The target is a metalloprotease from Curtobacterium, or possibly one domain of it. The antibody Fv studied here sits against a site made of a glycine-rich loop, neighboring strands, an acidic loop and an arginine-bearing helix.

Target sequence: MHIVVRRSGGLAGTSRGWRVDTESRDDPDAWYDLVGALPREEPVRRRRVVPDDFTWTVTVARTTVTIPGSQLDGPWAALVRRVRDEGDPD

Starting antibody: VH: EVQLVQSGAEVKKPGESLKISCKGSGYTVTNNSIGWVRQMPGKGLEWMGLINIDNSYTEYSPSFQGQVTISADKSITTAYLQWSSLKASDTAMYYCARSEDIRGEYDISWGQGTLVTVSS VL: DIVMTQTPLSSPVTLGQPASISCRSSQSLVDKLDDNLLSWLQQRPGQPPRLLIYEASNRASGVPDRFSGSGAGTDFTLKISRVEAEDVGVYYCMQDRKKPVTFGGGTKVEIK

All structures and binding effects described here come from computation, not from experiments. Residues are numbered sequentially along each chain. Antibody residues are marked heavy or light, and unmarked residues belong to the target. Each mutant is built on the parent sequence, meaning the best design so far, and compared with it.

## Mutant 1: heavy S99P, light D96T

Heavy S99 rests against T14, and light D96 against G10 and F54. With both mutated, the antibody is predicted to bind worse, so the parent sequence stays. No reliable pose emerges to explain why, though either mutation might disturb the CDR3 loops around the site.

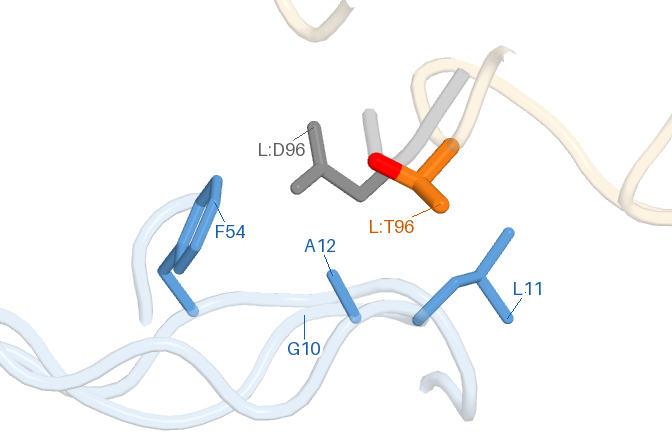
Light D96T near target G10, L11, A12 and F54, with the old side chain gray, the new one orange and target residues blue. The close-ups each come from a single predicted structure, whose polar contacts are dashed; the discussion ignores those that don't recur across predictions.

## Mutant 2: heavy L50V/S99L/I108M, light L33T

Heavy L50 grazes the G10–G13 loop, heavy S99 touches T14, and heavy I108 touches L11. Light L33 nestles among W56, L72, V80, R81 and R84. The computed verdict is strongly destabilizing for binding, and the complex cannot be modelled with confidence. A small, polar threonine may suit that largely nonpolar pocket poorly, but any of the mutations could contribute.

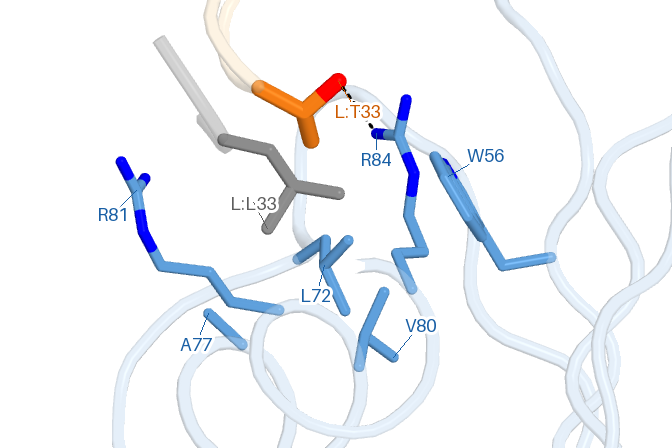
Light L33T among target W56, L72, V80, R81 and R84.

## Mutant 3: heavy S33D/I108V, light L33V/K98L

Heavy S33 skims A12 and G13, heavy I108 meets L11, light L33 fills the W56 pocket, and light K98 brushes P51–D53. Given these mutations, the model expects essentially unaltered binding, and none is kept.

Heavy D33 now touches G13 and light L98 touches D52, while heavy V108 hardly reaches L11. Light V33 keeps most pocket contacts but loses L72, suggesting that a smaller hydrophobic residue can serve here.

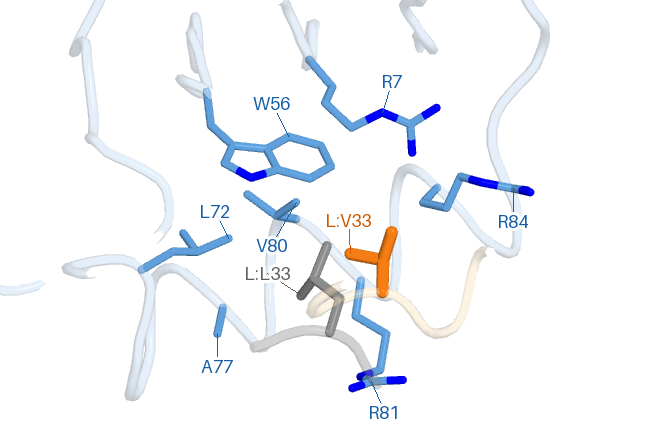
Light L33V beside target W56, L72, V80, R81 and R84.

## Mutant 4: light L33D/K99Y

Besides filling its pocket, light L33 hydrogen-bonds to R81 through its backbone. Light K99 lies at the fringe of G10, D52 and D53. For predicted binding, this pair is very harmful. There is no dependable pose, but burying a charge beside W56 and L72 is a plausible cost, even with arginines nearby.

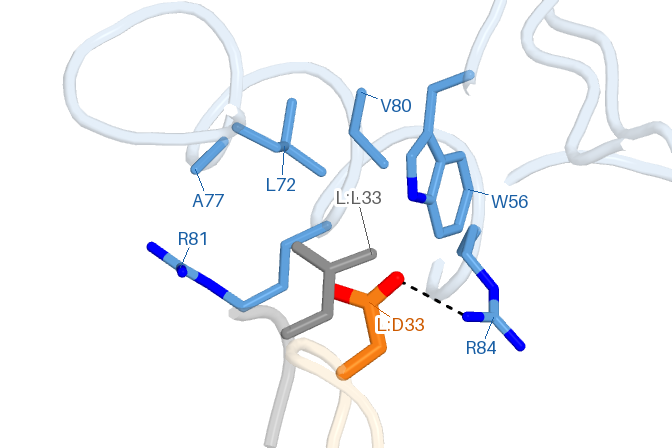
Light L33D with target W56, L72, R81 and R84.

## Mutant 5: heavy N31Y/R103A

Heavy N31 hydrogen-bonds to the G13 backbone and leans on S15, while heavy R103 just reaches P89. The modelled antibody ends up binding about as well as before, so the parent sequence stands.

Heavy Y31 trades the hydrogen bond for contact with R6, perhaps an even exchange. Elsewhere, light K32 loses its salt bridge to D73 with no evident penalty.

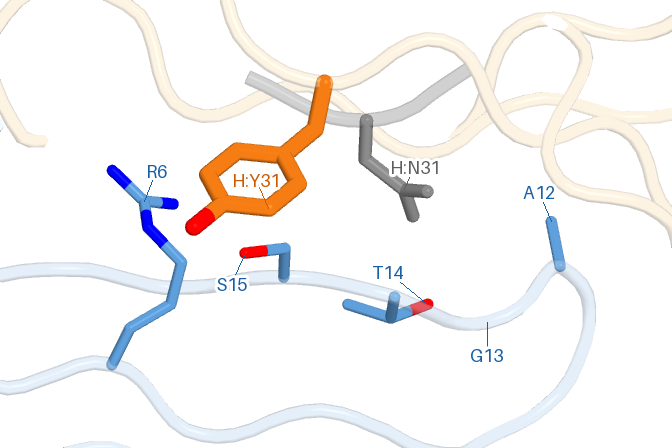
Heavy N31Y near target R6, G13 and S15.

## Mutant 6: light K32Y/V101F

Light K32 pairs with D73 and hydrogen-bonds to the S70 backbone. Light V101 lies against G10 and L11. The prediction classes this pair as destabilizing for binding.

Light Y32 retains only a backbone hydrogen bond to R81, while light F101 keeps the same partners as valine. Lost polar contacts or crowding near L11 could be responsible.

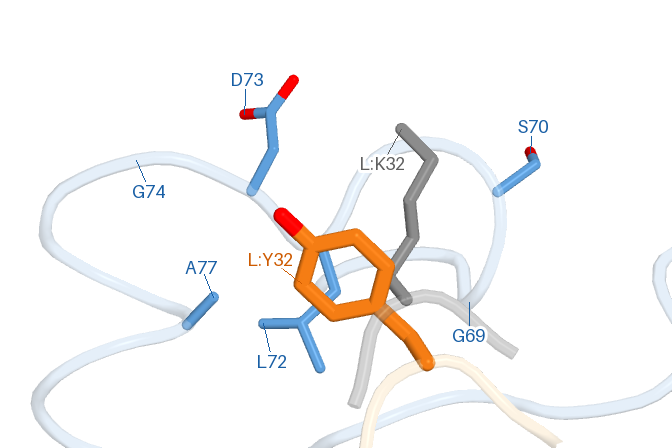
Light K32Y beside target S70, L72 and D73.

## Mutant 7: light L37F/D96E

Light L37 and light D96 both touch F54, and the aspartate also meets G10. With these mutations, binding is expected to improve, and this mutant becomes the parent sequence.

Light F37 contacts R7 as well as F54, light E96 hydrogen-bonds to the L11 backbone, and light D35 gains a salt bridge to R7. An aromatic ring offers arginine a broad face, and glutamate reaches farther than aspartate, so either mutation may help. The gain comes despite the loss of the bridge between light K32 and D73.

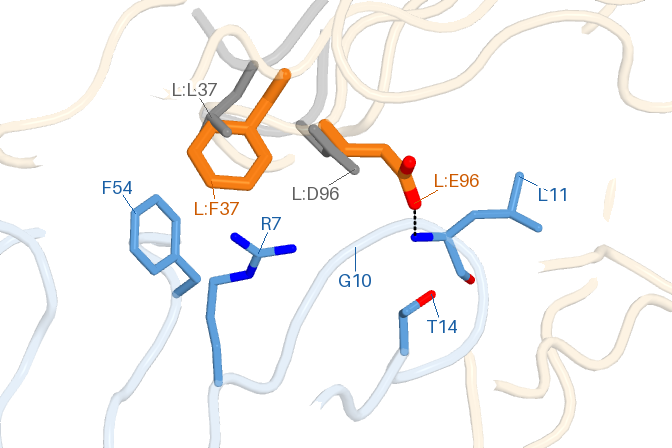
Light L37F/D96E with target R7, G10, L11 and F54.

## Mutant 8: heavy N31Q, light R97L

In the new parent sequence, heavy N31 hydrogen-bonds to the A12 backbone, and light R97 forms a salt bridge with D53. For computed binding, the mutations are inconsequential, and they are not adopted.

Heavy Q31 bonds to the S15 backbone instead, and light L97 settles against F54. New packing may offset the missing charge pair.

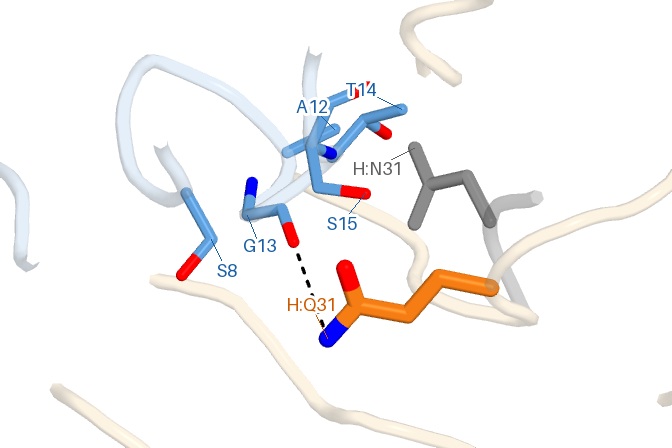
Heavy N31Q along target A12, G13, T14 and S15.

## Mutant 9: heavy E100W, light K98S

Heavy E100 has no consistent partner on the target, and light K98 only grazes D52. The antibody ends up with about the same predicted binding, leaving the parent sequence unchanged.

Heavy W100 finds no partner either, so its bulk apparently adds little. Light S98 sits against D52, while light K99 loses a backbone hydrogen bond to that residue.

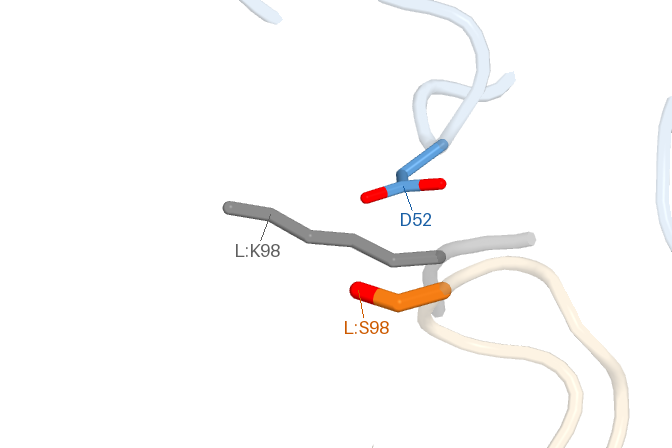
Light K98S next to target D52.

## Mutant 10: heavy N31Q, light D31N/R97L/K98S

Heavy N31 bonds to A12, light R97 pairs with D53, light K98 brushes D52, and light D31 makes no lasting contact. The modelled verdict is stabilizing for binding, and all four mutations enter the parent sequence.

Light L97 now lies against P51 and D52 and makes a backbone-to-backbone hydrogen bond with D53. Light S98 meets P51, while heavy Q31 and light N31 touch the target only faintly. The fit to the acidic loop appears closer. Light D31N, the only mutation absent from mutants 8 and 9, may ease repulsion near D52, but the benefit could also require the combination.

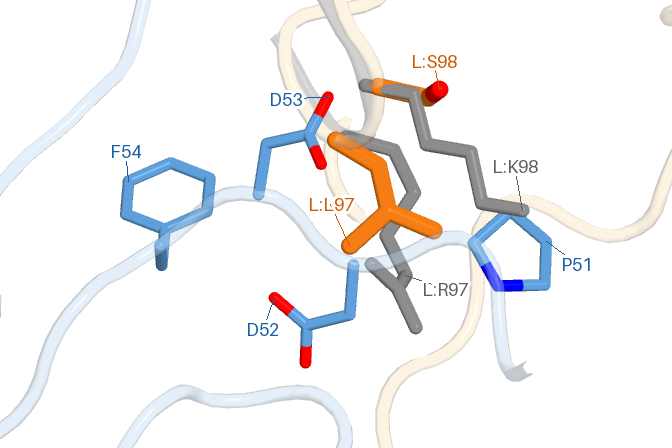
Light R97L/K98S against target P51, D52, D53 and F54.

## Mutant 11: heavy S33L/S99K, light M94I/L97K

Heavy S33 skims A12 and G13, heavy S99 touches T14, light M94 touches L11, and light L97 holds P51–D53. Given this set, the model expects greatly diminished binding.

Heavy L33 meets G13, light I94 keeps L11, and heavy K99 reaches S15. However, heavy D101 swaps its salt bridge from R16 to R6, and light K97 nearly lets go of the acidic loop. A complementary charge seems no guarantee of a good fit.

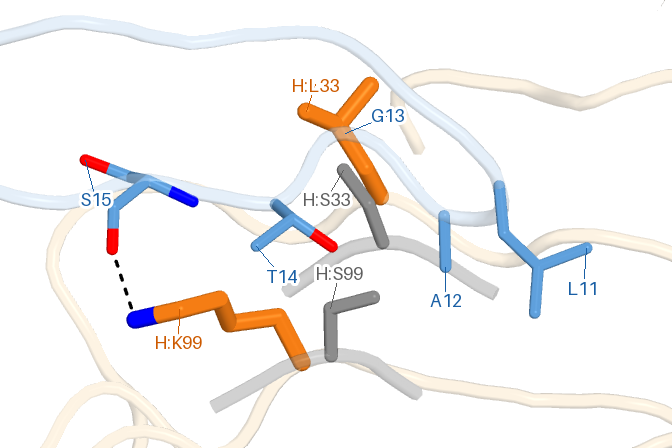
Heavy S33L/S99K near target A12, G13, T14 and S15.

## Mutant 12: heavy E100P/D107N

Neither of these acidic CDR-H3 residues makes sustained contact with the target. For predicted binding, replacing them is beneficial, and both mutations are carried forward.

The new residues also lack stable partners, so direct contacts do not explain the gain. Elsewhere, heavy T30 meets R6, heavy S33 meets G13 and heavy R103 meets D90, while heavy D101 releases R16. Proline's rigidity or the reduced charge may favor a more suitable loop shape.

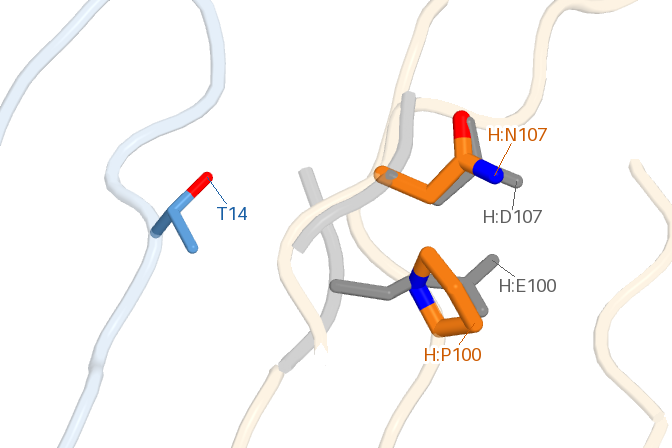
Heavy E100P/D107N with target T14.

## Mutant 13: light D35K/L97V

Light D35 forms a salt bridge with R84, and light L97 contacts D52 and the D53 backbone. The mutated antibody ends up binding far worse in the prediction.

Light V97 preserves both contacts and adds F54, whereas light K35 puts a positive charge beside R84. Charge repulsion is the likelier cause, although neither mutation is tested alone.

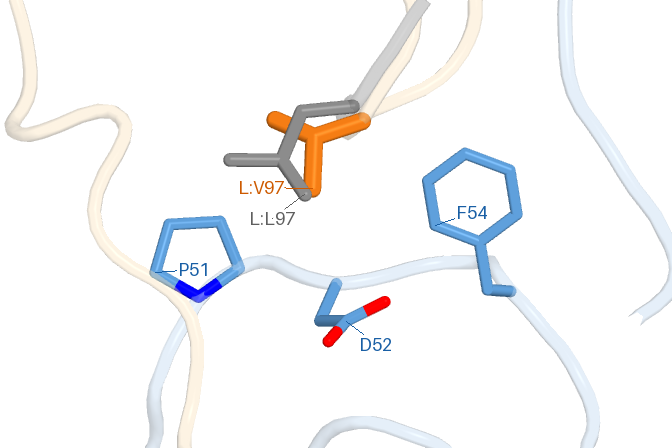
Light L97V beside target P51, D52 and F54.

## Mutant 14: heavy S99R/Y106F, light K32E/D34G

Heavy S99 hydrogen-bonds to T14, and heavy Y106 lies against T14 and R16. Light K32 holds R81 through its backbone, and light D34 does so through a salt bridge. The calculation rates this set as severely destabilizing for binding.

Heavy R99 reaches S15 but approaches the like-charged R6, and heavy F106 loses R16. Light G34 gives up R81, and the backbone bond from light L33 to R81 also disappears. These costs probably outweigh a new salt bridge from light E32 to R48.

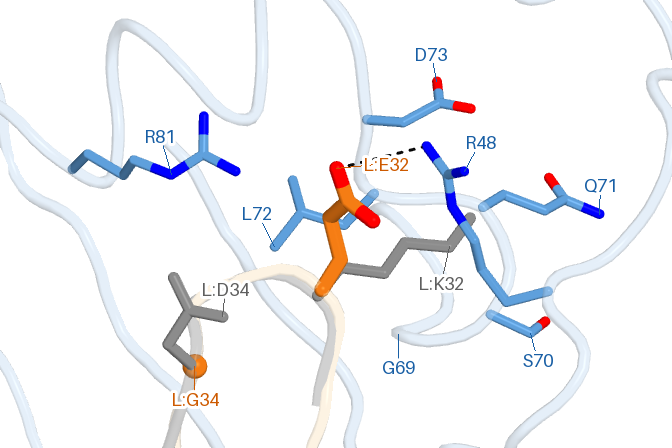
Light K32E/D34G with target R48, D73 and R81.

## Mutant 15: light N31I/K32M

Light N31 sits at the edge of D52 and W56, and the light K32 backbone bonds to R81. With both made hydrophobic, binding is expected to fall sharply.

Light I31 merely brushes G69. Light M32 spreads over L72, D73 and A77 but loses the R81 bond, and several CDR-H1 contacts vanish. Changing this loop may shift how the whole antibody sits.

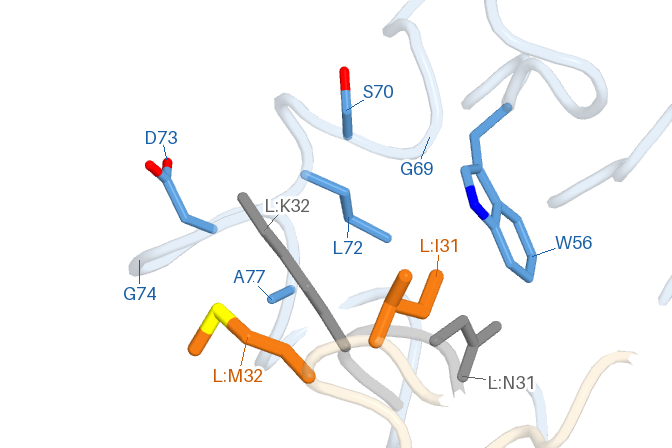
Light N31I/K32M near target W56, G69, L72, D73 and A77.

## Mutant 16: heavy Q31N, light L33I/L97R/S98Y

Heavy Q31 bonds to S15, and light L33 fills its pocket with backbone bonds to R81 and R84. Light L97 holds D52 and D53, while light S98 grazes P51 and D53. For modelled binding, these mutations are harmful, and the parent sequence is retained.

Heavy N31 bonds to G13 instead, light I33 stays in the pocket without the R81 bond, light R97 loses D52, and light Y98 makes only glancing contact. Several small losses may add up.

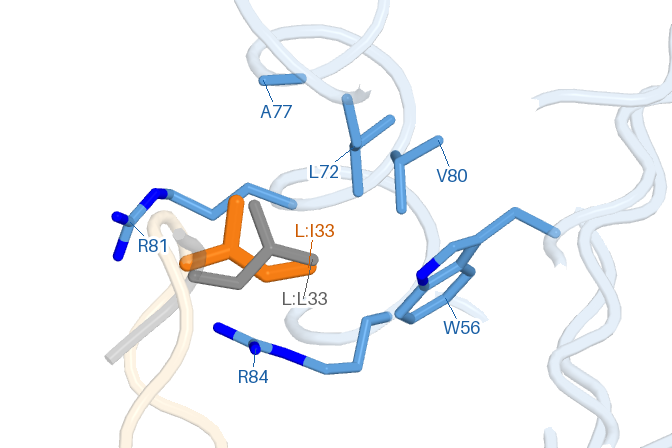
Light L33I among target W56, L72, A77, R81 and R84.

## The resulting design

The best design is mutant 12, predicted to bind far better than the starting antibody, with a confidently modelled interface. It carries heavy N31Q/E100P/D107N and light D31N/L37F/D96E/R97L/K98S.

Final antibody: VH: EVQLVQSGAEVKKPGESLKISCKGSGYTVTQNSIGWVRQMPGKGLEWMGLINIDNSYTEYSPSFQGQVTISADKSITTAYLQWSSLKASDTAMYYCARSPDIRGEYNISWGQGTLVTVSS VL: DIVMTQTPLSSPVTLGQPASISCRSSQSLVNKLDDNFLSWLQQRPGQPPRLLIYEASNRASGVPDRFSGSGAGTDFTLKISRVEAEDVGVYYCMQELSKPVTFGGGTKVEIK

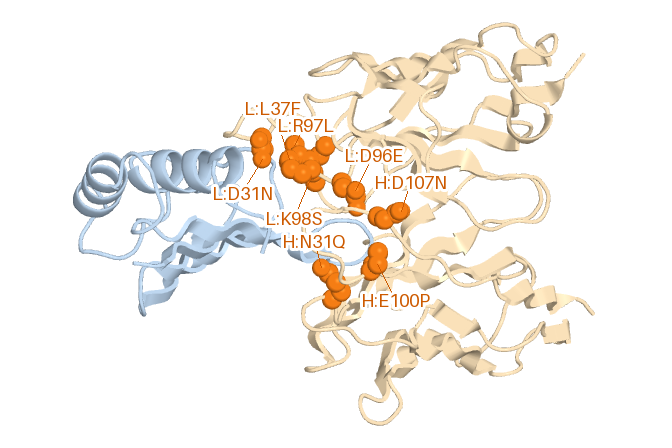
The final complex, with the target pale blue, the antibody pale orange and side chains that differ from the start as orange spheres.

## What this target wants

The predictions favor two hydrophobic anchors. Target L11 is enclosed by heavy V37, W47 and W110 and by light M94, V101 and F103. In return, light L33 fills the pocket beside W56. Valine appears tolerable there, while mutants carrying isoleucine fare worse and those carrying threonine or aspartate far worse.

Around these anchors, the models favor acidic residues facing arginines: light D34 with R81, light D35 with R84, and light E55 with R7 and R16. They also prefer aromatic light F37 together with the longer acid of light E96, uncharged light N31, L97 and S98 near the acidic loop, and heavy P100 with heavy N107 away from direct contact.

The predictions argue against a positive charge at light 35, replacing the small serine at heavy 99, or replacing the lysine at light 32, although its salt bridge seems dispensable. Because every mutant combines mutations, these preferences for individual positions remain inferences.